Nanobody variants against DsrE

The nanobody covers a mostly helical patch of the bacterial sulfur reduction protein DsrE, where leucines, glycines and a methionine lie among acidic side chains and an arginine. Nothing here was measured in a lab: both the structures and the outcomes are computed predictions.

Target sequence: MKLAVILTKPPYGDVQAAEALRHSLGAVGDEIDLTMVLVDGGVLLSRKGQSQGETGYTNLGETLKDVVDMGGEVFADKTSLKECGLDVDDLIEGVQVVNGYDISERVRDADKTMIF

Starting nanobody sequence: EVQLVESGGGLVQPGRSLTLSCAASGFTVDEYFMGWYRQAPGKQRELVAAIFRTLTYYADSVKGRFTISRDNAKNSIYLQMNSLRPEDTALYYCAALEASSRHFYWGQGTQVTVSS

Numbering runs sequentially along each chain, not by an antibody scheme. Each variant is made from, and compared with, the best design so far, called the working design.

1. Does R53S/A99L give the target a stronger partner than the starting design? No, a far weaker one is predicted. Binder R53, in CDR2, forms salt bridges with target E62 and D66, while A99, in CDR3, rests on target M70. The variant cannot be placed reliably, so its contacts are unknown. Serine has neither the reach nor the charge of arginine, which makes lost salt bridges a plausible cause.

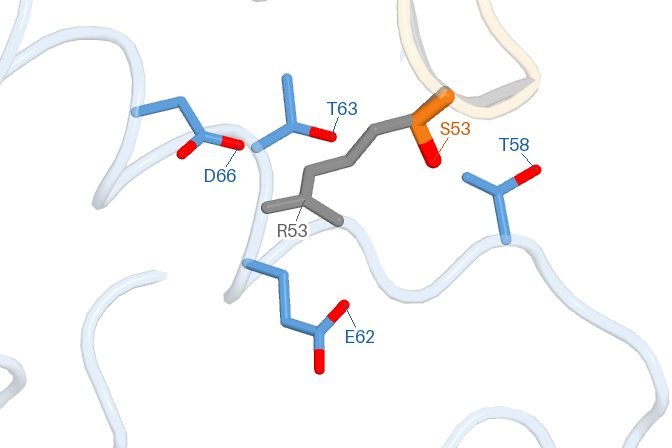
R53S, overlaid on the earlier pose near target E62, T63 and D66, with the old side chain gray, the new one orange and target residues blue. These views use one predicted model apiece and draw its polar contacts as dashes; some don't hold up in repeat predictions, and the text doesn't count them.

2. Would the nanobody bind better or worse after F33L/L55V/R102H? Far worse, by prediction. Binder F33, in CDR1, covers target L25, G29 and M70, and L55, in CDR2, sits against target L21, L25 and L60. In CDR3, R102 hydrogen-bonds to the backbone of target D69. Each replacement is smaller and may fall short of its partners, but no dependable pose emerges, and the effects cannot be separated.

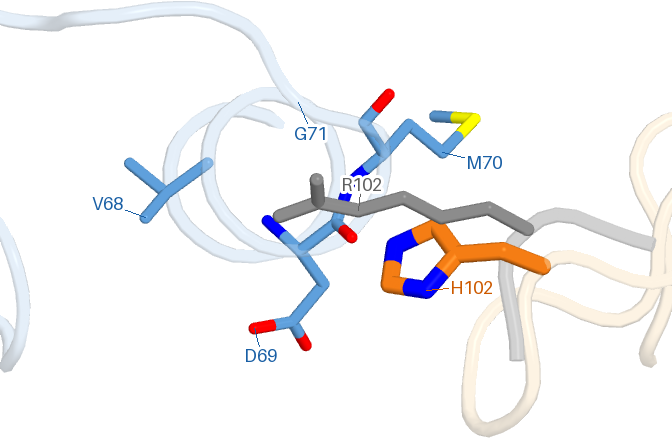
R102H, overlaid on the earlier pose beside target D69, M70 and G71.

3. Could T54D/Y57S weaken the interaction? Yes, it is expected to weaken it greatly. In CDR2, T54 hydrogen-bonds to target T58, and Y57 lies on target G26. The variant's placement is uncertain. Glycine leaves a helix surface open for a broad ring to cover, which serine cannot do, and aspartate may also be unwelcome near an already acidic surface.

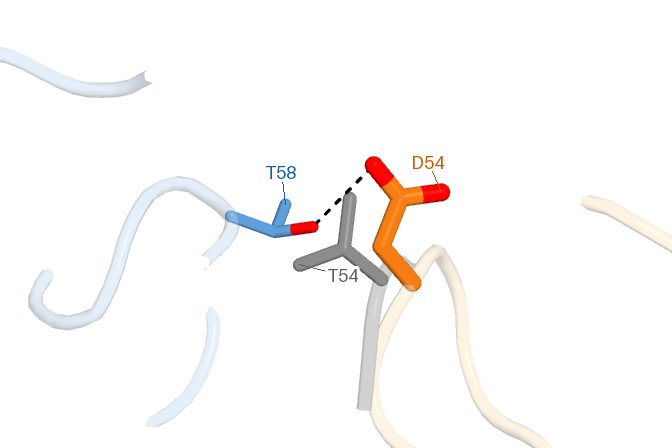
T54D beside target T58.

4. How would you describe the impact of F33H/R53H on binding? Strongly negative, as modelled. No convincing arrangement replaces the packing of binder F33 on target L25, G29 and M70, or the salt bridges of binder R53. Histidine is more polar than phenylalanine, shorter than arginine and usually uncharged, so it may be a poor substitute in both roles.

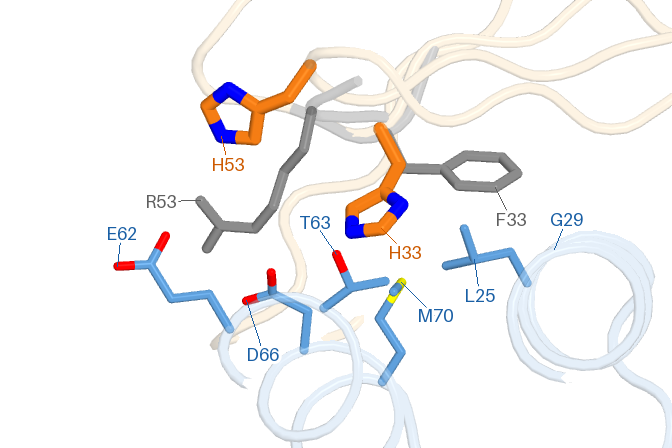
F33H/R53H, overlaid on the earlier pose among target L25, G29, E62, D66 and M70.

5. Is Y57N/F104Y a stronger partner than the working design? No, it is predicted to be much weaker. Binder Y57 covers target G26, and F104, in CDR3, meets target E31. Where their replacements would sit is unresolved. Losing the ring at binder position 57 is again a suspect, though the added hydroxyl at 104 cannot be cleared.

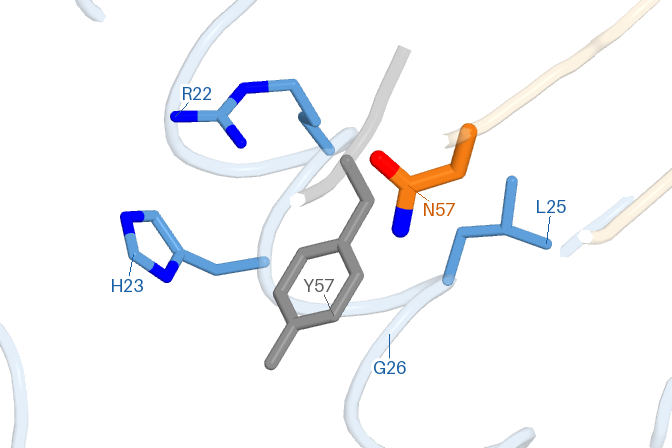
Y57N near target R22, H23, L25 and G26.

6. Would binding be better or worse after L97M/S100K? Better, by prediction, and this becomes the working design. In CDR3, M97 packs against target M70 as leucine did, while K100 reaches target D69 from a position that had no consistent contact. Flexible methionine may fit more comfortably, and lysine brings positive charge toward an acidic residue, although no salt bridge appears. Either mutation could account for the gain.

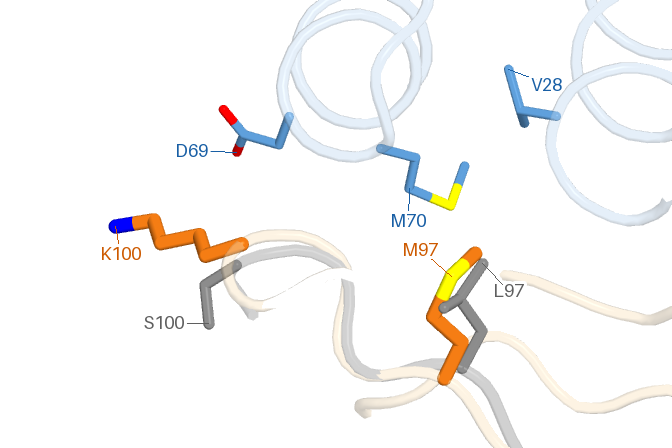
L97M/S100K with target V28, D69 and M70.

7. Might L55I/K100L loosen the nanobody's hold? Yes, a large loss is predicted. Binder L55 now nestles against target L21, R22 and L25, and binder K100 touches target D69. The variant has no trustworthy pose. Isoleucine branches nearer the backbone and may fit the helix poorly, while leucine at 100 offers no charge to complement the aspartate.

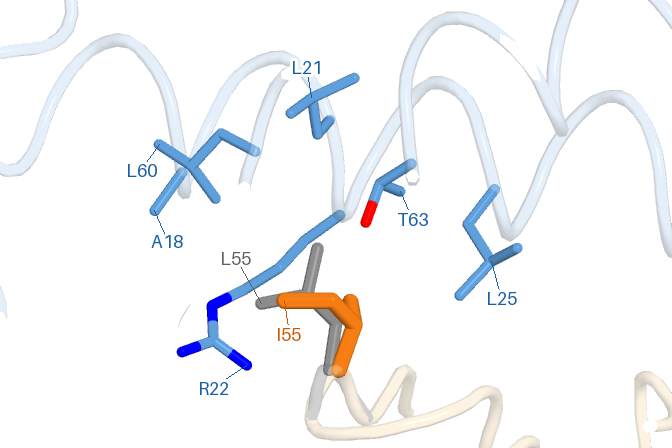
L55I, overlaid on the earlier pose among target L21, R22, L25 and L60.

8. What impact does R53G/L55I have on binding? A severely negative one is expected. Glycine removes the binder side chain that pairs with target E62 and D66, and isoleucine reshapes the one against target L21, R22 and L25. New contacts cannot be assigned. Both variants carrying L55I fare badly, but each also gives up a positive charge, so isoleucine's own cost is unknown.

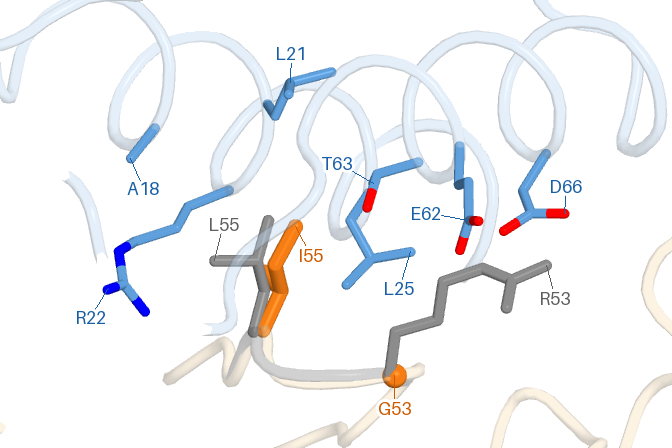
R53G/L55I, overlaid on the earlier pose near target L21, R22, L25, E62 and D66.

9. Does Y57L/M97V offer the target a stronger partner? No, a far weaker one, as computed. Binder Y57 and M97 lie on target G26 and M70 respectively, and the variant finds no clear position. Leucine keeps hydrophobic character without a flat ring, and valine is shorter than methionine, suggesting that shape or reach matters at one or both sites.

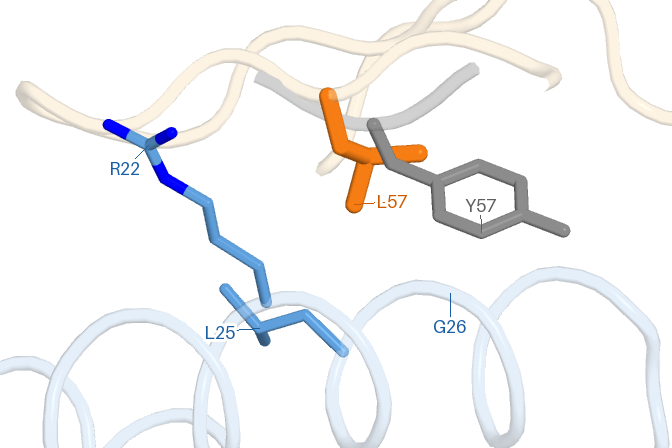
Y57L beside target R22, L25 and G26.

10. Would F52K/T54L/A99L make the nanobody bind better or worse? Better, as modelled, and all three mutations are carried forward. In CDR2, F52 lay against target L25, D66 and M70. Lysine gives up M70, keeps the others and adds a salt bridge to D66. Binder T54 by now only grazed target T58, whereas L54 rests on target N59. Binder L99 extends alanine's contact with target M70 to D66 and D69. Broader coverage may help, though no single mutation can be credited. The presence of A99L here points toward R53S as the trouble in variant 1.

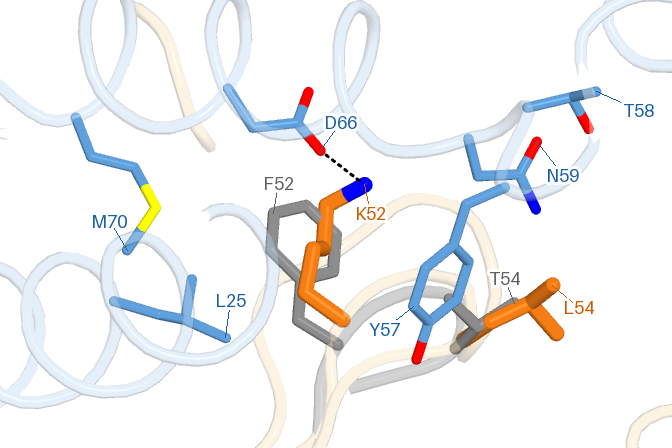
F52K/T54L with target L25, T58, N59, D66 and M70.

11. Could M97R/L99K weaken the interaction? Yes, the prediction is that it weakens it sharply. Binder M97 and L99 both touch target M70, with L99 also meeting target D66 and D69. No reliable complex is obtained for the variant. Despite the acids nearby, putting two charged groups around a hydrophobic methionine may cost more than it returns.

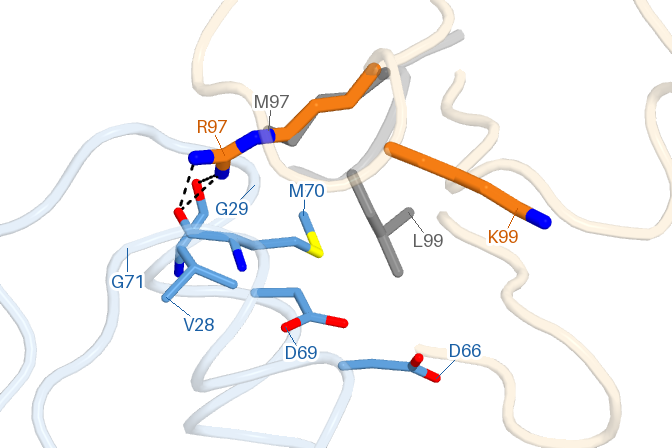
M97R/L99K near target V28, D66, D69 and M70.

12. How does L99Y/R102W affect binding? Very negatively, by prediction. Binder L99 fits against target D66, D69 and M70, while binder R102 hydrogen-bonds to the D69 backbone and lies along target M70 and G71. The new side chains cannot be located with confidence. Two bulky aromatics may crowd this helix end, and tryptophan is unlikely to reproduce arginine's hydrogen bond.

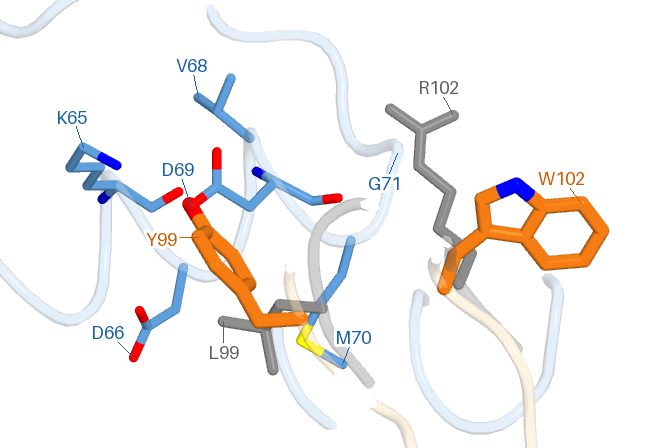
L99Y/R102W, overlaid on the earlier pose near target D66, D69, M70 and G71.

13. Does K52Y/L99M make a stronger partner than the working design? No, a much weaker one is expected. Binder Y52 still touches target L25 and D66, but a hydrogen bond replaces the salt bridge. Binder M99 keeps target D66 and M70 and loses D69, as does binder K100. Framework L47 gains a backbone hydrogen bond to target D30, apparently without compensating. The ring at 52 or the retreat of CDR3 from D69 may contribute, but these modest changes do not fully explain so large a drop.

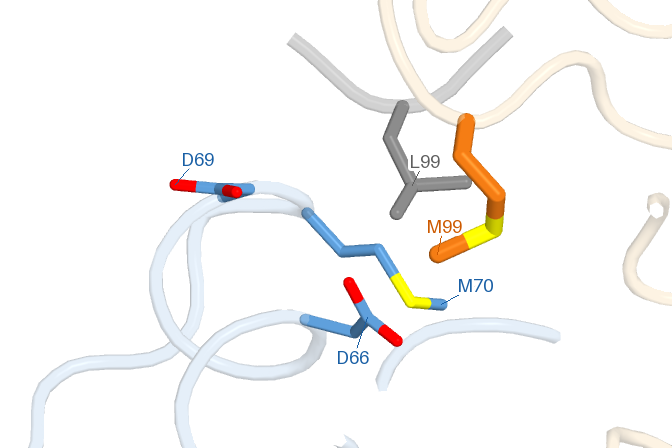
L99M beside target D66, D69 and M70.

14. Is binding better or worse after K52L/L99H? Better, as computed, and this becomes the working design. Binder L52 stays against target L25 and D66 without the salt bridge, and binder H99 retains target D66 and M70 but not D69. The contacts alone do not explain the gain. Leucine may suit target L25, and histidine the boundary between acidic and hydrophobic surface. Neither lost contact appears essential.

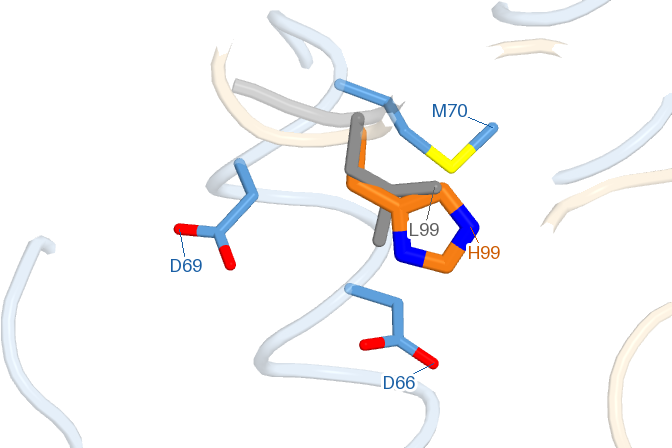
L99H beside target D66, D69 and M70.

15. Might T56Y/Y57H weaken the interaction? Yes, it is predicted to. In CDR2, T56 holds target R22 through backbone and side-chain hydrogen bonds, whereas tyrosine merely brushes R22 and L25. Binder H57 keeps target G26 and adds L25, and binder L52 picks up target T63. The lost hydrogen bonds plausibly outweigh this extra packing.

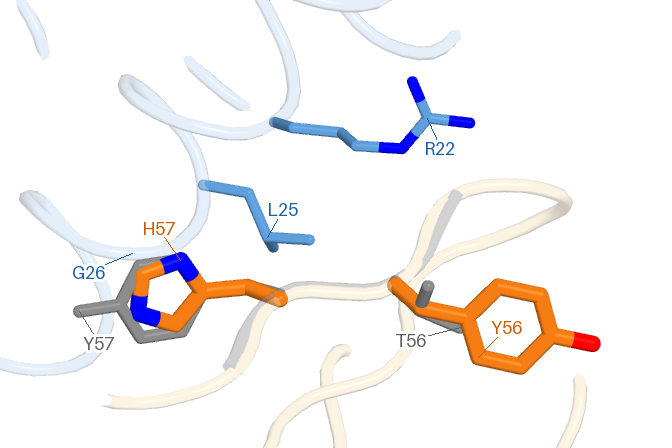
T56Y/Y57H with target R22, L25 and G26.

16. What is the impact of F33D/L52D/Y57L on binding? Heavily negative, as modelled. Binder F33 covers target G29 and M70, binder L52 meets target L25 and D66, and binder Y57 lies on target G26. The variant settles into no credible pose. The aspartates would put negative charge against hydrophobic surface and near target D66, probably compounding the loss of the ring at 57.

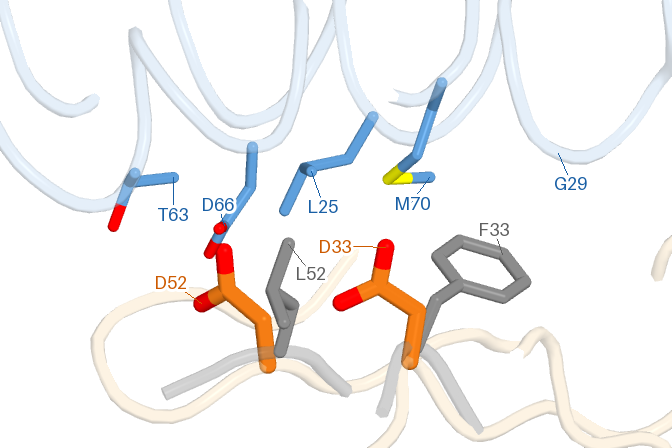
F33D/L52D, overlaid on the earlier pose near target L25, G29, D66 and M70.

17. Does T56I/H99K/K100G give the target a stronger partner? No, a far weaker one is predicted. Binder I56 loses threonine's hydrogen bonds and only skims target R22. Binder K99 gains a salt bridge with target D66 but leaves M70, and G100 scarcely reaches target D69, where lysine had packed. The new charge pair seems too little to repay these losses.

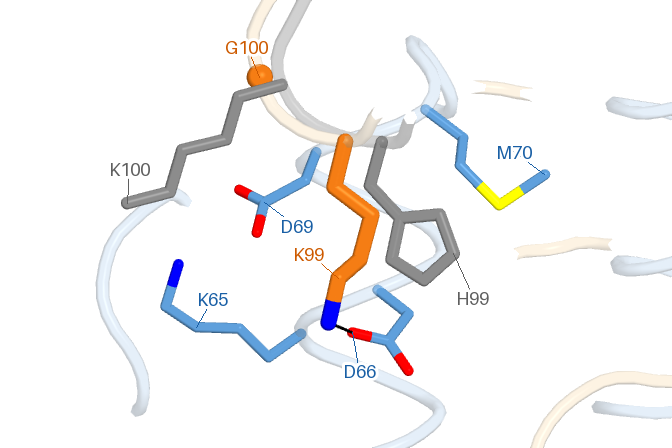
H99K/K100G near target K65, D66, D69 and M70.

The best design overall is variant 14, which differs from the start by F52L/T54L/L97M/A99H/S100K. It is predicted to bind far better than the starting nanobody, and its interface is modelled with confidence.

Final sequence: EVQLVESGGGLVQPGRSLTLSCAASGFTVDEYFMGWYRQAPGKQRELVAAILRLLTYYADSVKGRFTISRDNAKNSIYLQMNSLRPEDTALYYCAAMEHKSRHFYWGQGTQVTVSS

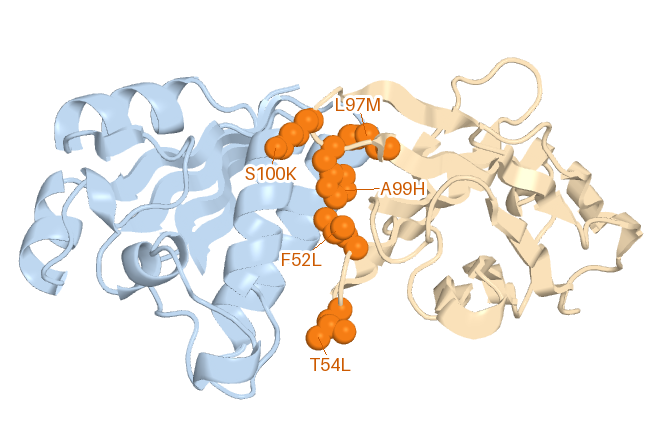
The final complex, with the target pale blue, the binder pale orange and side chains that differ from the start as orange spheres.

What does this target want from a binder? The mutations came in groups, so preferences at single positions are inferred. The predictions favor hydrophobic cover over target L21, L25, G26, G29 and M70, supplied by aromatic rings at binder 33 and 57, leucines at 52 and 55, and methionine at 97. Framework Y37 and L47, never varied, add hydrogen bonds at target G29 and D30.

Around this center, they favor binder R53 paired with target E62 and D66, binder T56 hydrogen-bonded to target R22, and binder K100 and R102 reaching target D69. Histidine or leucine suits binder 99, and lysine is also accepted at 52. Leucine at 54 is retained, though it has no steady contact in the final complex.

The predictions disfavor variants that shorten binder R53, replace F33 or Y57, put a beta-branched residue at 55, or give up the hydrogen bonds at 56. They also go against aspartates facing this acidic surface, and against long positive side chains at 97 and 99 or bulky aromatics at 99 and 102, where the binder closes around target M70.